Student: The target is a peptidyl-prolyl cis-trans isomerase from Gammaproteobacteria.

Target sequence: MAKGKTKKTSKGSAGANRKNTEEFLTRYQNKNDVVTLDSGLMYRIIEDADGQFATFDDTVVVNQRILLADGTCIADTYKAGLPDEFTIAEAIPGLQEGLLLMALGSRYEFVIPPELAWGKKGNGSKIGPNAVMQIDLRLMKITQ

Starting minibinder: SRERVREVTERGKRYVRENGDGLDEETLEELRELARSISADEFVDVAAEILRAARREAEREGVSDREIERRERELKRQLREILQPMLRPLFKPQ

Predicted complex (target, then binder):
Amino acid sequence: MAKGKTKKTSKGSAGANRKNTEEFLTRYQNKNDVVTLDSGLMYRIIEDADGQFATFDDTVVVNQRILLADGTCIADTYKAGLPDEFTIAEAIPGLQEGLLLMALGSRYEFVIPPELAWGKKGNGSKIGPNAVMQIDLRLMKITQ
Amino acid sequence: SRERVREVTERGKRYVRENGDGLDEETLEELRELARSISADEFVDVAAEILRAARREAEREGVSDREIERRERELKRQLREILQPMLRPLFKPQ
């Protein structure tokens, strides 16, 4: 059956998304000041800080701007000053790891490969198969 | 629809201009209904317009900086309660 590509045209196929993701990751990895961790999480420090660090069970308050590889903005809490609040444990694995690296008050840019987020399936909504996410994130508060 | 987004946004802006302190439950319910049909990024734009309108009106009224900050904090609390569930794609379903 060689038909049926109709519902994937706007989001691309899993194979096309995988190739685009690999190209994005390679380009980002080669930028100055980017660190690639063993997990595959990549980051760059935008603004360092001297505050304390969160633990896995902490609740955090963050501003974030979330982009897909093509520049599509999923959300930008900086725009309205409406920071997000959540327990680190409930976040996707890449964000869990990333938040634990940040001192209170710092601002990081993360690139989260699909293996640390929604993988081959995507999330059935805005995050397609094999999607990479780029997240500009400021850690604003830790509630223990 | 685009027309519905504009309609609800303008109603929210009018409410905060006329009342000065937070949103009433009717307006919040309209915003919740709207949030079910638009993206988180689009909702942030709606929220930003309402917050900006509230601040401009408070400044025009001449209320103190402390009162402006108090009003913004409450309005942000109300809007954040609507936005937070819309950010579900960042969280594990399990």

All structures and binding effects here are computed predictions that only experiments could confirm.

What happens with the binder edits L90T and P93L?

Tutor: Predicted affinity falls sharply. In the starting binder, L90 rests against target Q64 and I66 and shares a backbone hydrogen bond with target I92, while binder P93 meets target W118. The variant has no reliable placement on the target. Threonine's smaller nonpolar surface may matter, but either edit could be responsible.

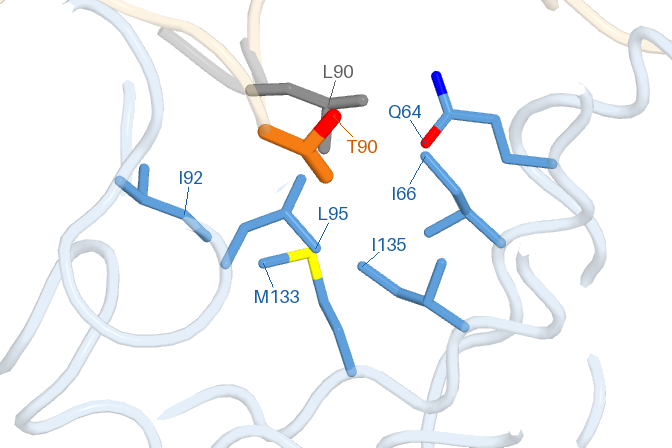
Binder edit L90T near target Q64, I66 and I92, with the old side chain gray, the new one orange and target residues blue. The close-ups each come from a single predicted structure, whose polar contacts are dashed; a bond that most other predictions lack is treated as absent in the text.

Student: What about L51Y and L87H on the starting design?

Tutor: Predicted binding is much weaker. Binder L51 originally touches target A80 and L82, and binder L87 lies against target D84. Rigid, more polar rings may fit these places poorly, though the variant's position is too uncertain to tell.

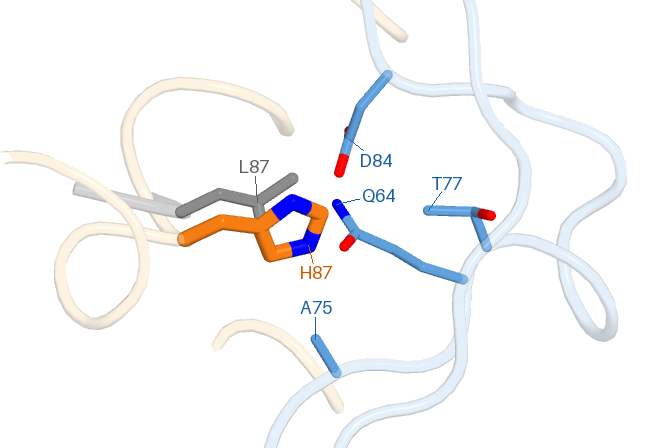
Binder edit L87H with target Q64, T77 and D84.

Student: And A48E with L83P?

Tutor: The modelled interface deteriorates severely, leaving no dependable bound arrangement. Before the edits, binder A48 meets target A80 and binder L83 meets target L82. Glutamate brings charge to a small nonpolar contact, and proline tends to disrupt helices, so either could plausibly do harm.

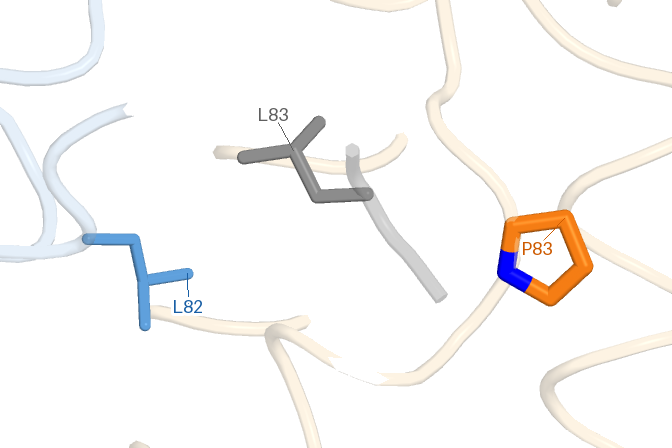
Binder edit L83P beside target L82, with the variant overlaid on the earlier design's pose.

Student: How does the step with L51K and R80T fare?

Tutor: Predicted affinity is far lower. Lysine puts a charge where binder L51 touches target A80 and L82. Threonine is probably too short to keep binder R80's hydrogen bond to the backbone of target P83. Without a trustworthy model of the new contacts, both explanations are inferences.

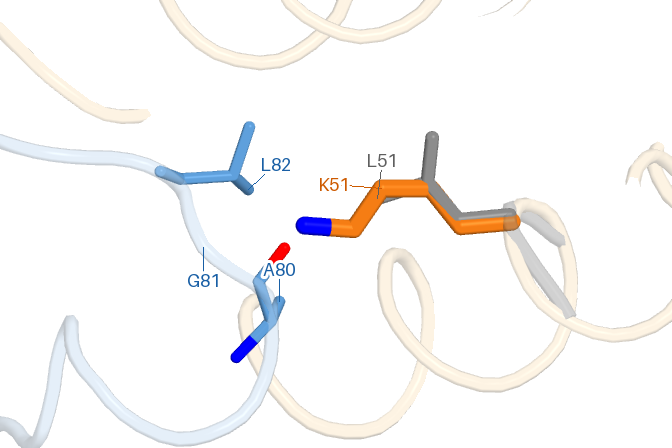
Binder edit L51K near target A80, G81 and L82, superimposed on the earlier design's pose.

Student: What do L87E and F91Y do?

Tutor: They weaken predicted binding greatly. Binder L87 sits against target D84, which might repel a glutamate. Binder F91 contacts target F86 and E90, where tyrosine's extra hydroxyl may be hard to accommodate. The variant cannot be placed well enough to check either idea.

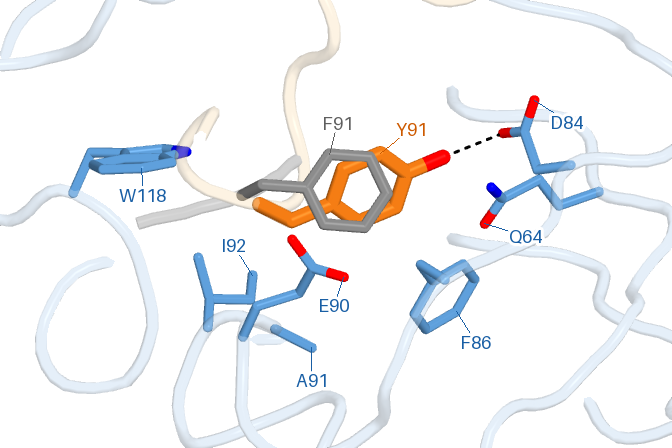
Binder edit F91Y among target F86, E90 and I92.

Student: Suppose the edits are E74R and F91L?

Tutor: Predicted affinity falls. Binder E74, in helix 4, has no lasting contact with the target, whereas F91L removes the ring that meets target F86 and E90. The new binding geometry is uncertain, and the loss cannot be assigned to one edit.

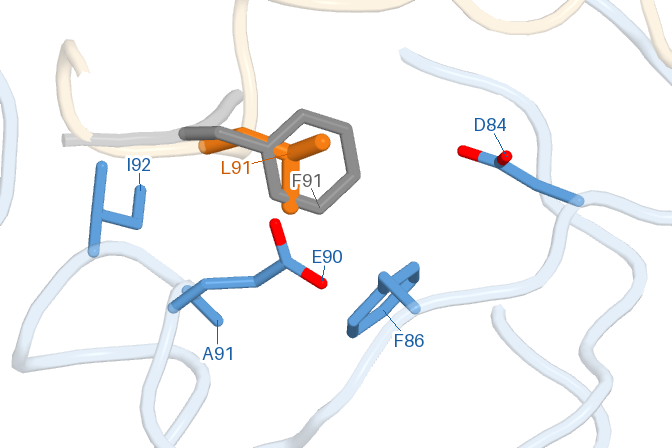
Binder edit F91L with target D84, F86 and E90.

Student: What comes of A40D and L87S?

Tutor: Much lower predicted affinity, with no convincing docked structure. Binder A40 only grazes target I74 and A75, and aspartate adds charge beside these nonpolar residues. Serine removes most of the side chain that binder L87 lays against target D84. Histidine, glutamate and serine at 87 all accompany large losses, suggesting a need for nonpolar bulk, though each comes with another edit.

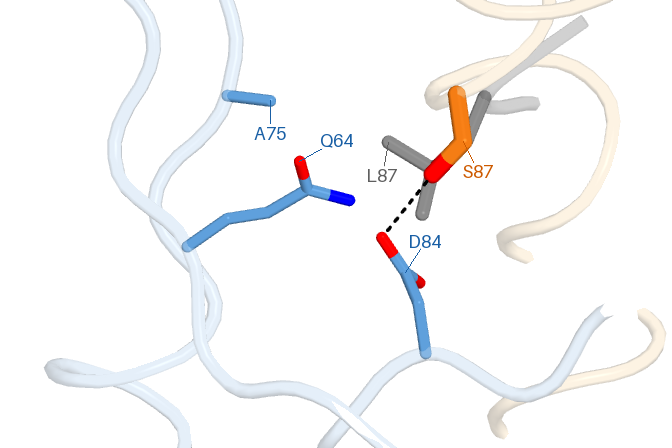
Binder edit L87S near target Q64, A75 and D84.

Student: And L83M together with K92E?

Tutor: Predicted binding is far weaker, so the start remains the best design so far. There, binder L83 touches target L82, while binder K92, in the tail loop, touches target A91 and bonds backbone to backbone with target E90. Methionine might fit differently, or glutamate might be repelled by target E90, but the variant's contacts are unresolved.

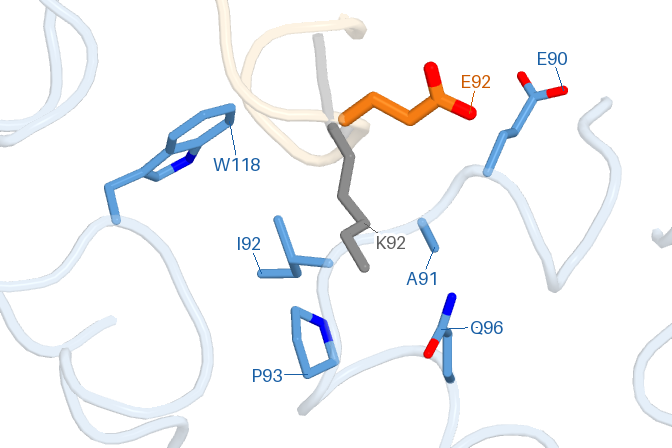
Binder edit K92E with target E90, A91 and W118.

Student: What happens with V44S and P89M?

Tutor: Predicted affinity rises greatly, making this the best design so far. Like valine, binder S44 touches target K79, but its hydroxyl also hydrogen-bonds to the backbone of target D76. The backbone bond from binder position 89 moves from target W118 to N123. In helix 3, binder A40 and D41 gain contact with target A75, and D41 with target C73, although binder L51 loses target L82 and binder K92 loses target A91.

Serine may seat helix 3 better, and removing proline may let the end of helix 4 rearrange. Their contributions cannot be separated, and both edits carry forward.

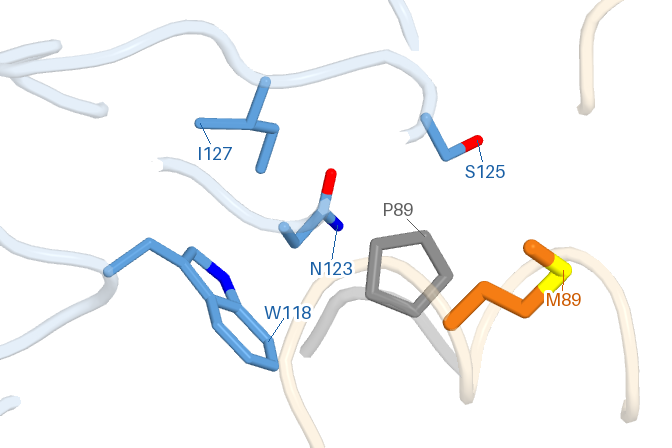
Binder edit P89M with target W118, N123, S125 and I127.

Student: On that design, what do M89L and K92E do?

Tutor: Predicted affinity is essentially unchanged, and neither edit is kept. Binder L89 retains the backbone bond to target N123, adds one to target W118 and touches target I74, K126 and I127. Meanwhile, binder E92 loses lysine's salt bridge to target E90 and only brushes target E90 and W118. Gains and losses may cancel.

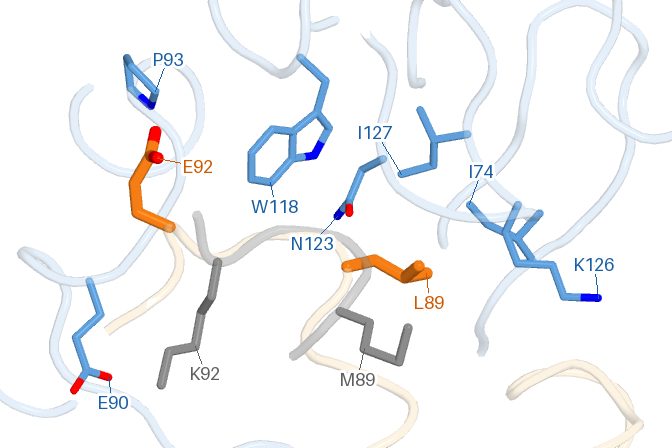
Binder edits M89L and K92E with target E90, W118, N123 and I127.

Student: How about A48G and L51Y?

Tutor: The modelled interface deteriorates sharply. Binder A48 and L51 both nestle against target A80, and their replacements hardly reach it. Glycine removes a methyl group and may loosen helix 3, while tyrosine may be the wrong shape. A new backbone bond from binder D41 to target K79 and a contact between binder M89 and target I74 apparently do not compensate.

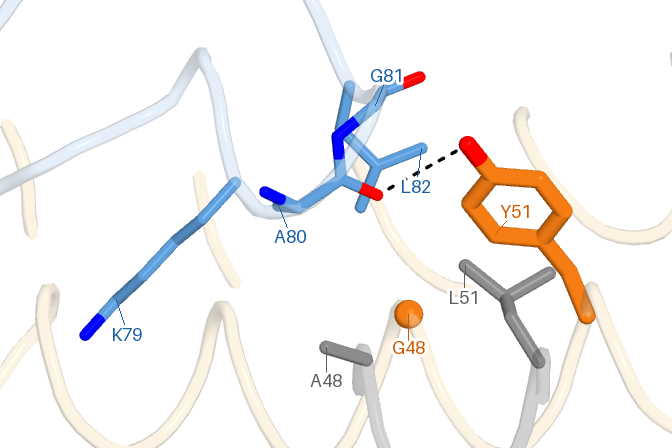
Binder edits A48G and L51Y with target K79, A80 and L82.

Student: What follows from K76L and L90Q?

Tutor: A large drop in predicted affinity. In the best design so far, binder K76 lies against target L82, and binder L90 sits among target I66, I74 and I127, with a backbone bond to target W118. Polar glutamine probably suits those isoleucines poorly, but the variant has no reliable placement, and K76L may contribute.

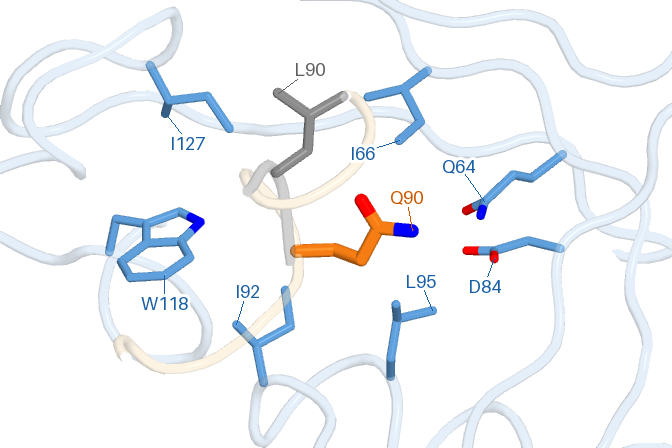
Binder edit L90Q near target I66, W118 and I127, overlaid on the earlier design's pose.

Student: And the step with D41M and P93H?

Tutor: Predicted binding is much weaker. Binder M41 still covers target C73, I74 and A75, but lacks aspartate's salt bridge to target K79 and backbone bond to target I74. Binder S44 and D45 also lose packing against target K79, as does binder A40 against target A75. Binder H93 exchanges contact with target A91 for target I92 and P93, plus a backbone bond to target E90. A looser helix 3 may outweigh the gains, which include a salt bridge from binder R80 to target E85.

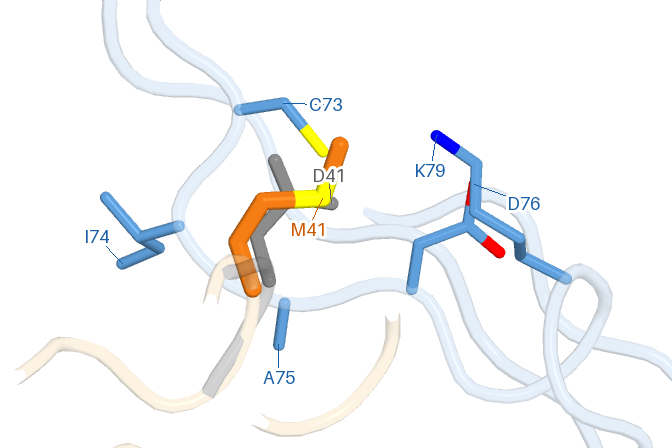
Binder edit D41M with target C73, I74, D76 and K79.

Student: What is the effect of A40K and R88A?

Tutor: Predicted affinity is lower. Binder K40 keeps the contact with target A75 and adds a salt bridge to target D84. Binder A88 gives up arginine's salt bridge to target E90 and hydrogen bond to the backbone of target E85. Binder S44 also loses its bond to target D76, and binder L51 its contact with target A80, so disturbance along helix 3 may be part of the cost.

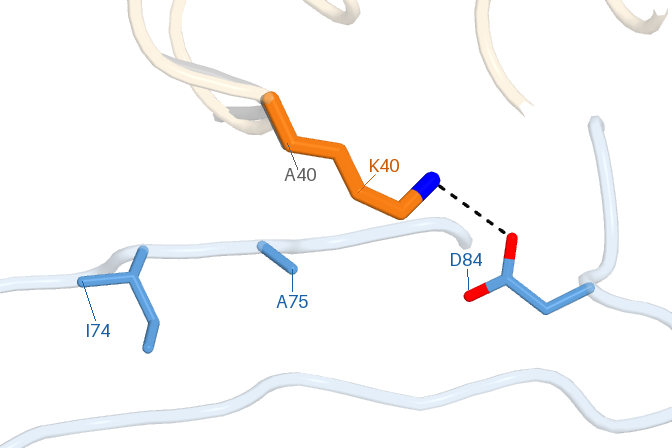
Binder edit A40K with target I74, A75 and D84.

Student: What about R88E and M89E?

Tutor: The modelled interface improves, and both edits enter the best design so far. Binder E89 keeps the backbone bond to target N123 and adds a hydrogen bond to target S125, a natural partner for a carboxylate. Binder E88 loses arginine's bonds to target E85 and E90 and makes no persistent contact, so those bonds seem dispensable here. The new hydrogen bond may help, but the contacts do not fully explain the gain.

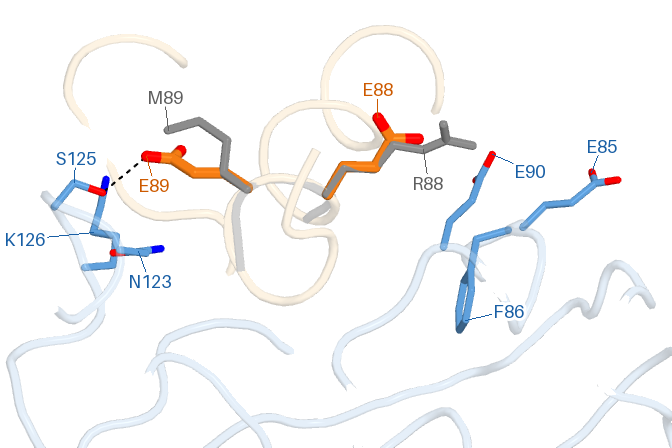
Binder edits R88E and M89E with target E85, E90, N123 and S125.

Student: From there, how do F91L and K92R fare?

Tutor: Predicted binding is stronger, and this becomes the best design so far. Binder L91 keeps the backbone bond to target I92 and contact with target L95, and now meets target I66 instead of Q64, D84 and F86. Binder R92 moves the salt bridge from target E90 to D84 and lies along target F86, E90 and A91. Binder L79 gains contact with target L82, while binder L90 and P93 lose target I66 and A91, respectively.

Arginine may cover surface that the phenylalanine vacates. F91L accompanies a loss when paired with E74R on the starting design, so its value may depend on context.

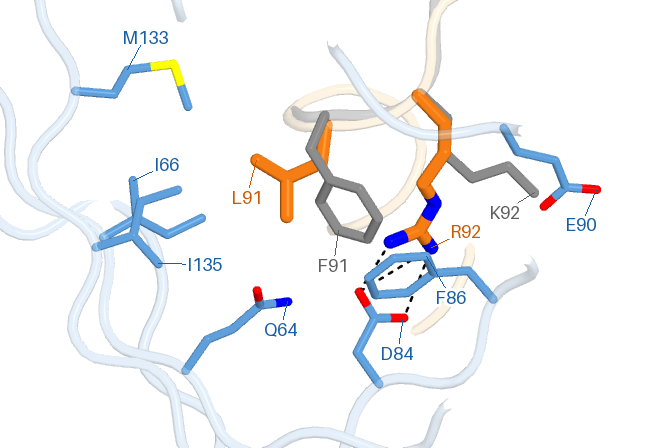
Binder edits F91L and K92R with target I66, D84, F86 and E90.

Student: What do D41P and D45E do?

Tutor: Predicted affinity falls, so neither is kept. Binder E45 preserves the salt bridge to target K79, but binder P41 loses both its bridge to that lysine and its backbone bond to target I74. Binder A40 and S44 lose packing against target A75 and K79, although binder L90 regains target I66. The resemblance to D41M suggests that aspartate helps anchor helix 3.

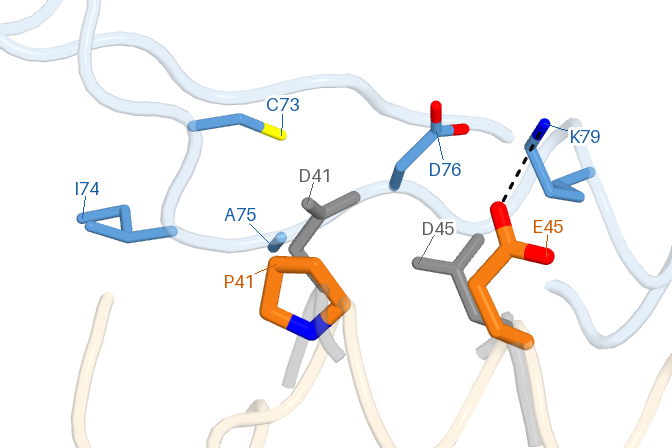
Binder edits D41P and D45E with target I74, A75 and K79.

Student: Which design ranks highest overall?

Tutor: The one carrying V44S, R88E, P89E, F91L and K92R, whose predicted affinity is far higher than the start's and whose interface is confidently modelled.

Its sequence: SRERVREVTERGKRYVRENGDGLDEETLEELRELARSISADEFSDVAAEILRAARREAEREGVSDREIERRERELKRQLREILQPMLEELLRPQ

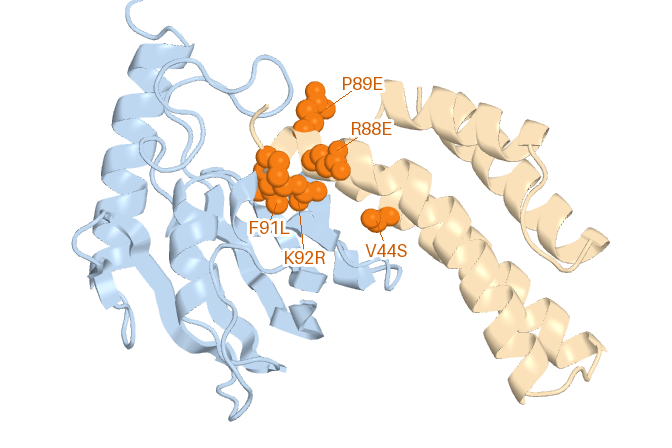
The whole final complex, with the target pale blue, the binder pale orange and side chains that differ from the start as orange spheres.

Student: What does this target want from a binder?

Tutor: Since the edits come in pairs, preferences at single positions are inferences. On helix 3, the predictions favor binder D41 and an acidic residue at 45 around target K79, with a small hydrogen-bond donor at 44 for the backbone of target D76. Binder A48 and L51 supply nonpolar cover for target A80.

On helix 4, they favor leucines at binder 79 and 83 against target L82, at 87 against target T77 and D84, at 90 against target I74 and I127, and at 91 against target I66 and L95. Polar contacts complete the fit: binder R80 and Q84 bond along target P83 to E85, binder E89 reaches target S125, and binder R92 in the tail pairs with target D84.

The predictions disfavor polar or charged replacements at binder 51, 87 and 90, glycine or glutamate at 48, losing the aspartate at 41, and proline at 41, 83 or 89.